# Nanobody substitutions at a helical site on a DUF86 protein

The site on this DUF86 domain-containing protein from Pseudomonadota posed a problem of mixed chemistry: its helices presented aliphatic side chains among arginines and carboxylates. Covering such a surface means burying nonpolar groups without stranding nearby charges away from water. All structures and changes in binding described here were computed, and none was measured.

Target sequence: MARNDQERITDILAAISDIRSDTDGLIFEAFAANPTRVRSVLFSIGIIGEAAKGLGPDFKAAHPEIPWRAMAGIRDRIVHEYFRLNVRRIWEVVTDDLDSLESVLRAAIR

Starting nanobody (VHH) sequence: ELQLVESGGGLVQAGGSLTVSCAASGFTSSIDVMGWSRQAPGKERELVAAIYSSGTTYYADTVKGRFTISRDNAKNTLYLQMNSLKPEDTAMYYCAADTDVDVSLLKPRFDYWGQGTQVTVSG

Modelled complex:
Amino acid sequence: MARNDQERITDILAAISDIRSDTDGLIFEAFAANPTRVRSVLFSIGIIGEAAKGLGPDFKAAHPEIPWRAMAGIRDRIVHEYFRLNVRRIWEVVTDDLDSLESVLRAAIR
Amino acid sequence: ELQLVESGGGLVQAGGSLTVSCAASGFTSSIDVMGWSRQAPGKERELVAAIYSSGTTYYADTVKGRFTISRDNAKNTLYLQMNSLKPEDTAMYYCAADTDVDVSLLKPRFDYWGQGTQVTVSG
Repeated sequence: MARNDQERITDILAAISDIRSDTDGLIFEAFAANPTRVRSVLFSIGIIGEAAKGLGPDFKAAHPEIPWRAMAGIRDRIVHEYFRLNVRRIWEVVTDDLDSLESVLRAAIR
Repeated sequence: ELQLVESGGGLVQAGGSLTVSCAASGFTSSIDVMGWSRQAPGKERELVAAIYSSGTTYYADTVKGRFTISRDNAKNTLYLQMNSLKPEDTAMYYCAADTDVDVSLLKPRFDYWGQGTQVTVSG
């Protein structure tokens, strides 16, 4: 695994950790009522997308279950279409997507 | 409100090909992601393929290399070209769309669904 890939994976794992810290102990209603946390989580999701752009093609090909190209587009979608953001969708990332992604990435850097 | 109408389903022999399409109407905003899910009798609905307005695509492992999703943004029409069809592909195929910004890290999620078109693969 290339040195650049390790750095991008570390960035993604740090962003996942930040999302978990920002949402620890919350239920959806508490999260949705806290625009500071919503924005912080959204920013971290954008970091994950930006870091995924930097991963090499061989690494991405080894993990075809992860939609790397769609993930890479997340930051642009957030910035250019923010008026259509849905807080429930953001919360679904927190509850449904982080564990699988983290597991794949931690296995890759061991 | 966004309406999705599928067409093109039918009976096809194993190894054959079929194209299903979906017309989207009734919504004037951009549609961020469209996709196809399928449901065989007694099974859960499965995401088959999705395509973002940018052209980025997703395919389930079970259909990669055999199915191609495309969309015509000018006509708001979604297509699924299905090649090398197998009996296991037999299902009701549902068109789906999400008009919110999709921030999913993994599979996209959908708010709007069509009534489905049946695809039956015999042999």

Numbering ran sequentially along each chain, without an antibody scheme. Each variant was made from the template, meaning the best design so far, and compared with it.

## CDR3 and CDR2 along the helices

With S104→M + L106→R, predicted affinity fell sharply. In the template's CDR3, S104 had grazed target I74, V93 and D97, while L106 lay against target D97. The variant could not be placed reliably, so its contacts were unknown and neither substitution could be singled out. The starting design remained the template.

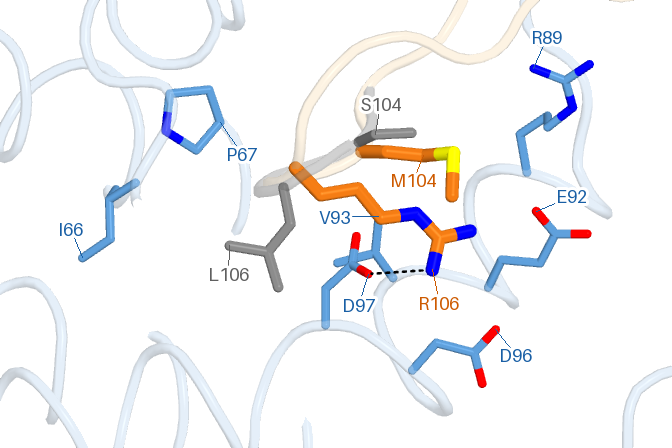
S104→M + L106→R near target E92, V93, D96 and D97, with old side chains gray, new ones orange and target residues blue. These views use one predicted model apiece and draw its polar contacts as dashes; only those that persist from model to model count as bonds in the text.

The combination T56→S + V103→I + S104→G was predicted to be harmful and was not kept. In CDR2, serine lacked threonine's methyl group and retained target R69 but lost A70. Binder I103 kept target I78 and I90 and exchanged R89 for I74, while binder D100 came against target R89. Glycine, like the serine before it, made only marginal contact.

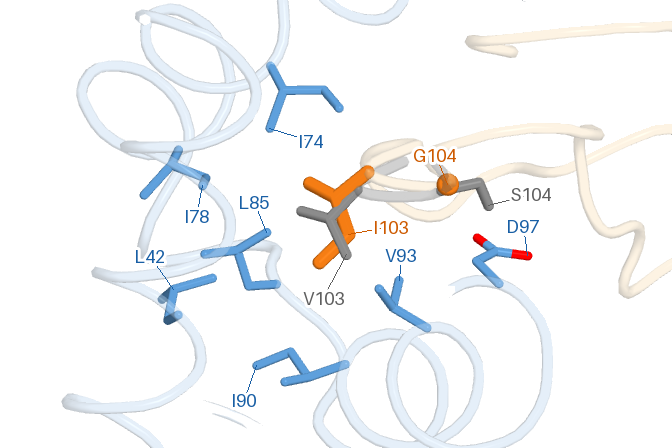
V103→I + S104→G beside target I74, I78, I90 and V93.

Computed binding went down with T99→D + S104→H + R109→Y, and the template stood. Binder R109 had formed salt bridges with target E92, D96 and D97, and binder T99 a backbone hydrogen bond to target R84. No dependable structure emerged. Removing a positive charge from that acidic patch was a plausible cost, though inseparable from the other substitutions.

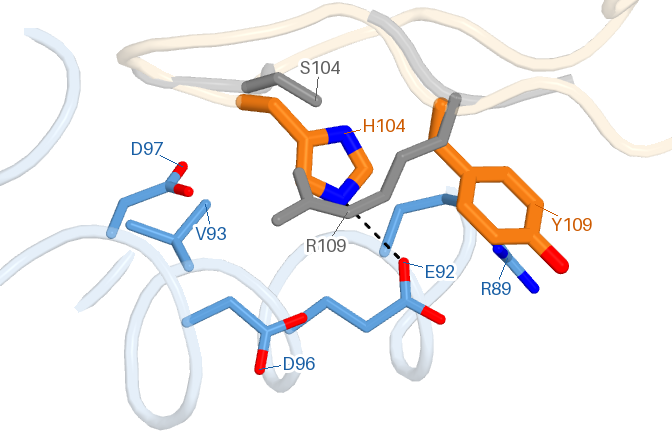
R109→Y + S104→H with target E92, V93, D96 and D97.

For L105→R + F110→W + D111→Y, predicted affinity fell steeply, and the variant was discarded. Binder L105 had nestled among target I48, M71, V93 and D97. Target R89 had been brushed by binder F110 and paired with binder D111. The new arrangement was uncertain, but a charged arginine probably suited the leucine's largely nonpolar surroundings poorly, and tyrosine could not preserve the salt bridge.

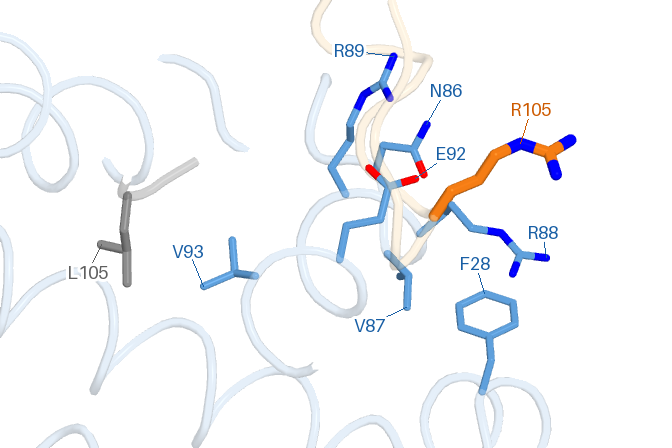
L105→R, with the variant laid onto the template's pose and target N86, R89, E92 and V93 drawn.

## CDR1 and the charged contacts

The single substitution D32→Y was predicted to be harmful and was left behind. In CDR1, D32 had sat close to the like charge of target E81. Tyrosine removed that apparent repulsion, rested against target R77 and E81, and hydrogen-bonded to R77. These contacts looked favorable and did not explain the result.

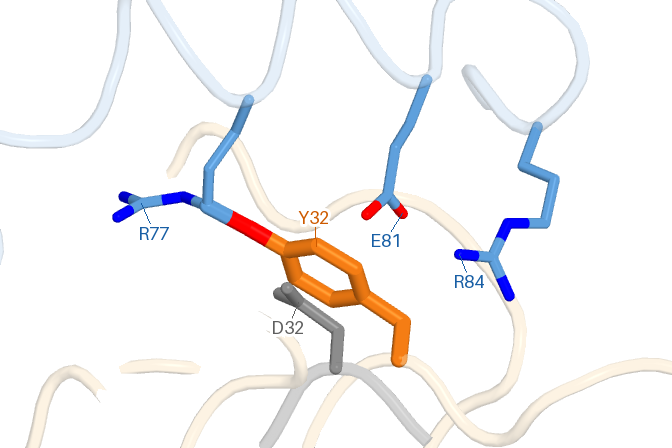
D32→Y beside target R77, E81 and R84.

With D32→Y + D111→Y, computed binding went down, leaving the template unchanged. Binder Y32 repeated its contacts with target R77 and E81. Binder Y111 replaced the salt bridge to target R89 with packing and added a hydrogen bond to target E92. Elsewhere, binder Y52, T56 and T99 lost contacts with target A70, R69 and R84, respectively, suggesting that the rings were accommodated at the expense of the wider fit.

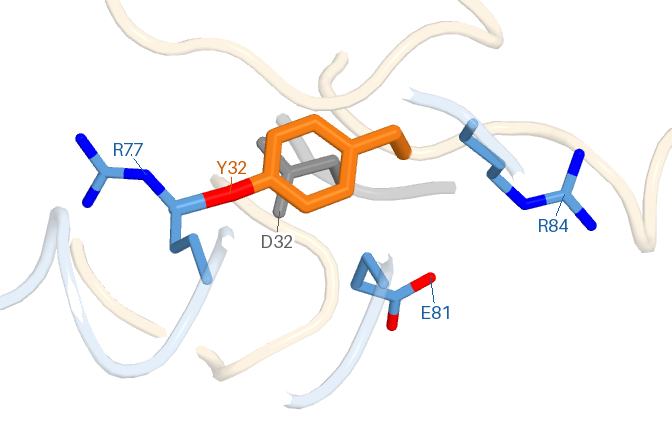
D32→Y in the double variant, with target R77, E81 and R84.

## The aliphatic patch and its flanks

Predicted affinity fell far below the template's with T56→S + V103→G + L105→Y, and none was retained. Binder T56 had lain against target R69 and A70, V103 against target I78, R89 and I90, and L105 in the patch around target M71. Although the variant had no reliable placement, glycine necessarily removed a nonpolar side chain, and tyrosine may have been too large for the leucine's space.

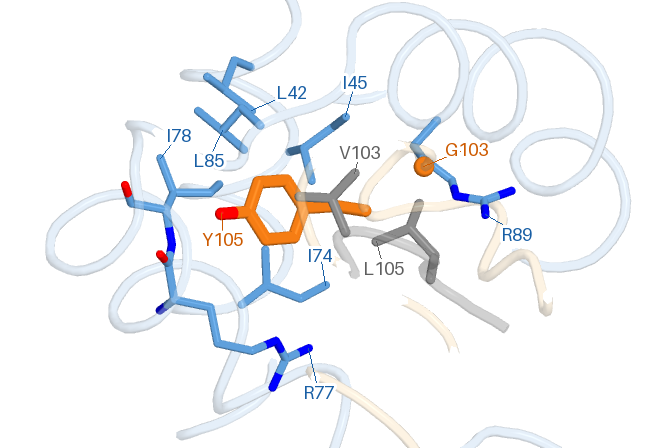
L105→Y + V103→G, laid onto the template's pose, near target I45, I74, I78 and L85.

With T56→I + V103→I, predicted affinity rose, and this variant became the template. Binder I56 held both target R69 and A70 with a more hydrophobic side chain. Binder I103 met target I74, I78 and I90, giving up R89, which binder D100 picked up. Better nonpolar burial was a reasonable inference, but neither substitution was isolated, and V103→I had also appeared in an unfavorable combination.

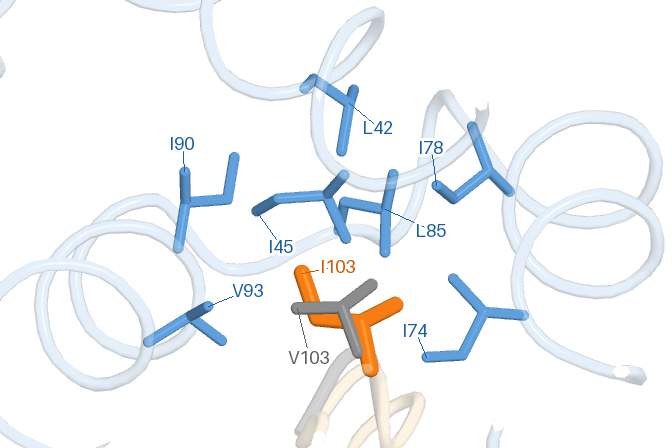
V103→I among target I74, I78, L85 and I90.

The pair D32→Y + I103→F was predicted to be very harmful and was dropped. In this template, D32 only skimmed target R77, whereas I103 sat among the target isoleucines. No trustworthy complex was obtained. A rigid phenyl ring might have crowded that patch, but the tyrosine could also have accounted for the loss.

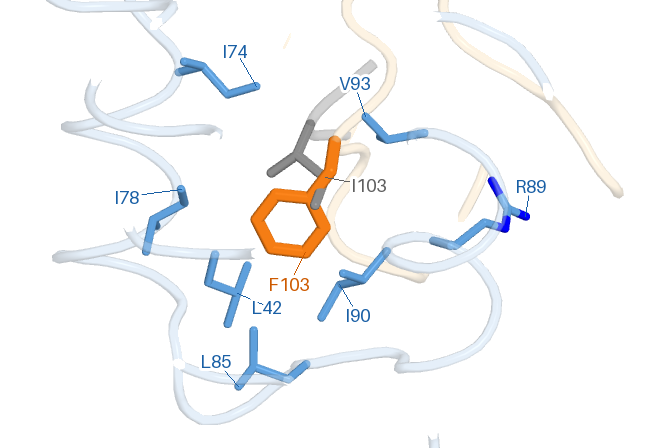
I103→F with target I74, I78, L85 and I90.

When D32→Y was made alone on this template, computed binding went down sharply, so aspartate stayed. Its slight touch on target R77 gave way to ring contacts with R77 and E81. Binder I103 gained target L85, while binder Y58 lost target P67. The contacts did not account for so large a fall, but tyrosine here had now been disfavored in two backgrounds.

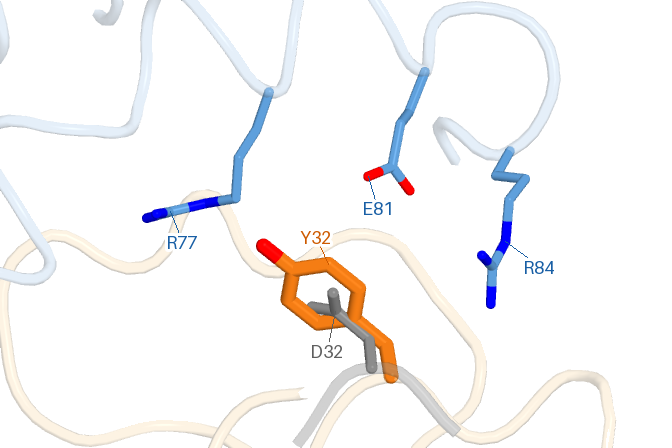
D32→Y with target R77, E81 and R84.

A large fall in predicted affinity followed I103→W + R109→S, and the template held. Binder I103 had occupied the isoleucine patch, and binder R109 had bridged to target E92, D96 and D97 while hydrogen-bonding to the E92 backbone. The variant's position was unresolved; excess bulk, lost charge pairing or both could have been responsible.

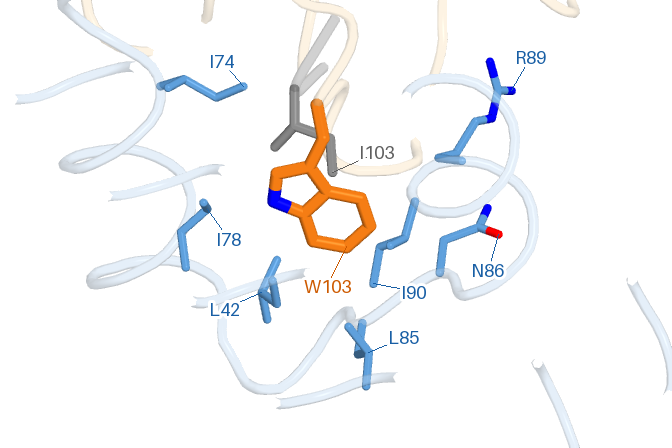
I103→W near target I74, I78, R89 and I90.

## Around target R84 and R89

S30→G was predicted to be harmless, with computed binding about level, and was not adopted. Binder S30 had made only glancing contact with target R84 in this template, and glycine formed a backbone hydrogen bond to the same residue. The serine side chain therefore seemed to contribute little.

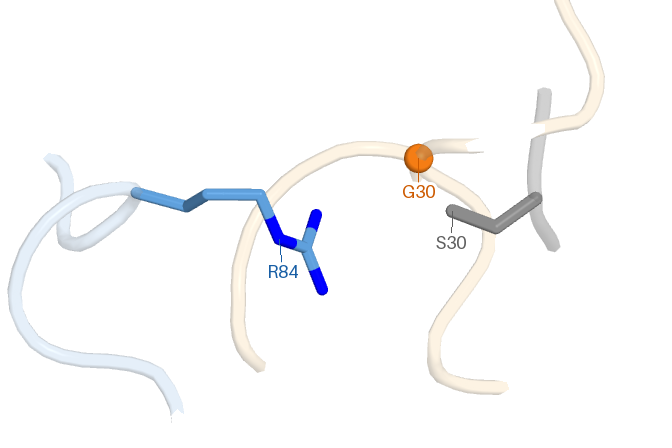
S30→G beside target R84.

Computed binding went down markedly with D32→Y + D98→E + S104→T, which was set aside. Binder D98 had formed a salt bridge with target R89, while binder D32 and S104 had scarcely reached the target. New contacts could not be assigned with confidence. Because the tyrosine alone had caused a large predicted loss, little could be concluded about the two conservative substitutions.

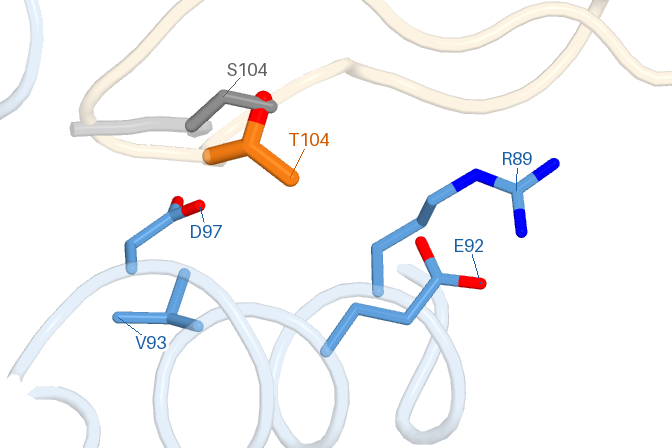
S104→T with target R89, E92, V93 and D97.

D98→I was predicted to be helpful and was carried into the template. The salt bridge to target R89 gave way to a faint contact. Binder I103 gained target R89 but lost I78, and binder D100 lost its hydrogen bond to target N86. These changes did not readily explain the gain. Possibly the aspartate cost more to desolvate than it returned, since target R89 had another partner in binder D111.

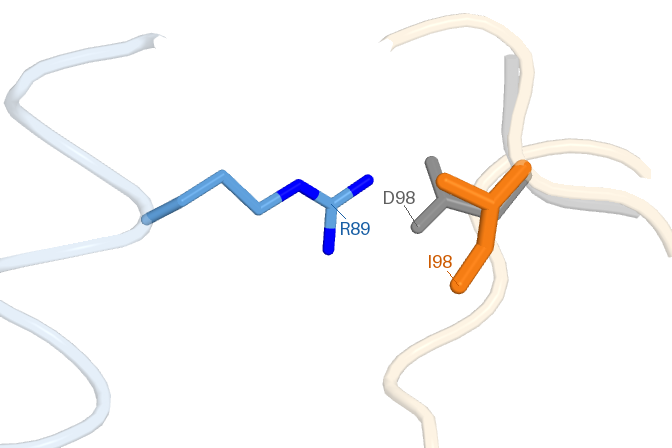
D98→I beside target R89.

## The middle of CDR3 and the CDR2 edge

With S104→L + L105→I, predicted affinity fell heavily, and neither substitution was kept. Binder S104 had lightly touched target I74, V93 and D97. Binder L105 had contacted target I48, M71 and V93, and made both packing contact and a backbone hydrogen bond with target D97. Without a credible model of the variant, added bulk at 104 and branching nearer the backbone at 105 both remained possible causes.

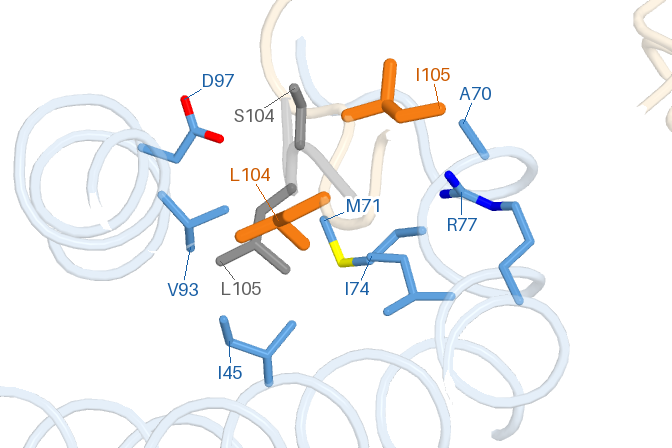
S104→L + L105→I near target M71, I74, V93 and D97.

Computed binding went up with S54→D + Y58→F + D102→P, and all three entered the template. Binder position 54, previously without a steady partner, formed a salt bridge with target R77. Binder F58 kept target P67 and added E65. Binder P102 preserved the backbone hydrogen bond to target R77 and also rested against that residue, perhaps stiffening CDR3.

Elsewhere, binder D32 gained a salt bridge to target R84, and binder D100 regained target N86. Binder Y52 lost target R77, and binder R109 lost a backbone hydrogen bond to target R89. The gain could not be assigned to any one substitution.

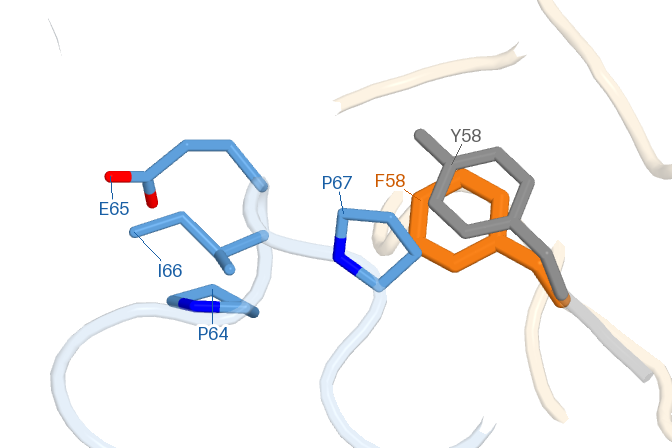
Y58→F with target P64, E65, I66 and P67.

## The whole interface

This last variant was the best overall, with predicted affinity far above that of the starting design and a confidently modelled interface. It carried S54→D + T56→I + Y58→F + D98→I + D102→P + V103→I.

Final sequence: ELQLVESGGGLVQAGGSLTVSCAASGFTSSIDVMGWSRQAPGKERELVAAIYSDGITFYADTVKGRFTISRDNAKNTLYLQMNSLKPEDTAMYYCAAITDVPISLLKPRFDYWGQGTQVTVSG

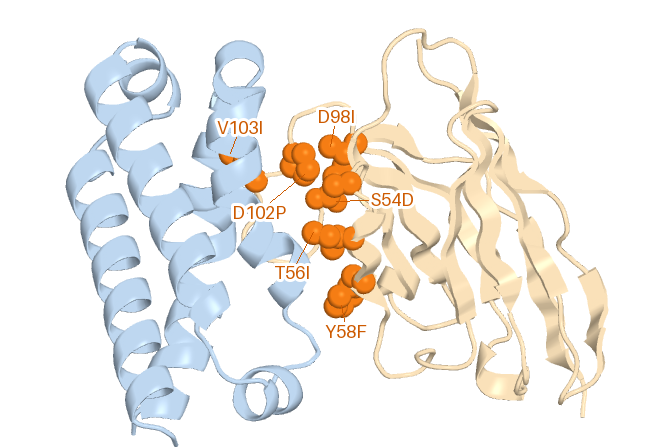
The final complex, with the target pale blue, the binder pale orange and side chains that differ from the start as orange spheres.

The predictions favored an aliphatic center in CDR3: V101 against target R77, E81, R84 and L85, I103 against target R89 and I90, and L105 among target I48, M71, V93 and L101. CDR2 extended the cover, with Y52 and I56 near target A70 and aromatic F58 at target E65 and P67.

Complementary charges surrounded this center. Binder R109 paired with target E92 and D97, while binder carboxylates met target arginines: D32 with R84, D54 with R77, and D100 and D111 with R89. Not every salt bridge was worth keeping, since isoleucine was preferred at binder position 98.

The clearest thing to avoid in the binder was tyrosine at 32, despite its added contacts. The predictions also disfavored variants with glycine or an aromatic at 103, or with any tested replacement of S104, L105, R109 or D111, although those substitutions were seen only in combinations.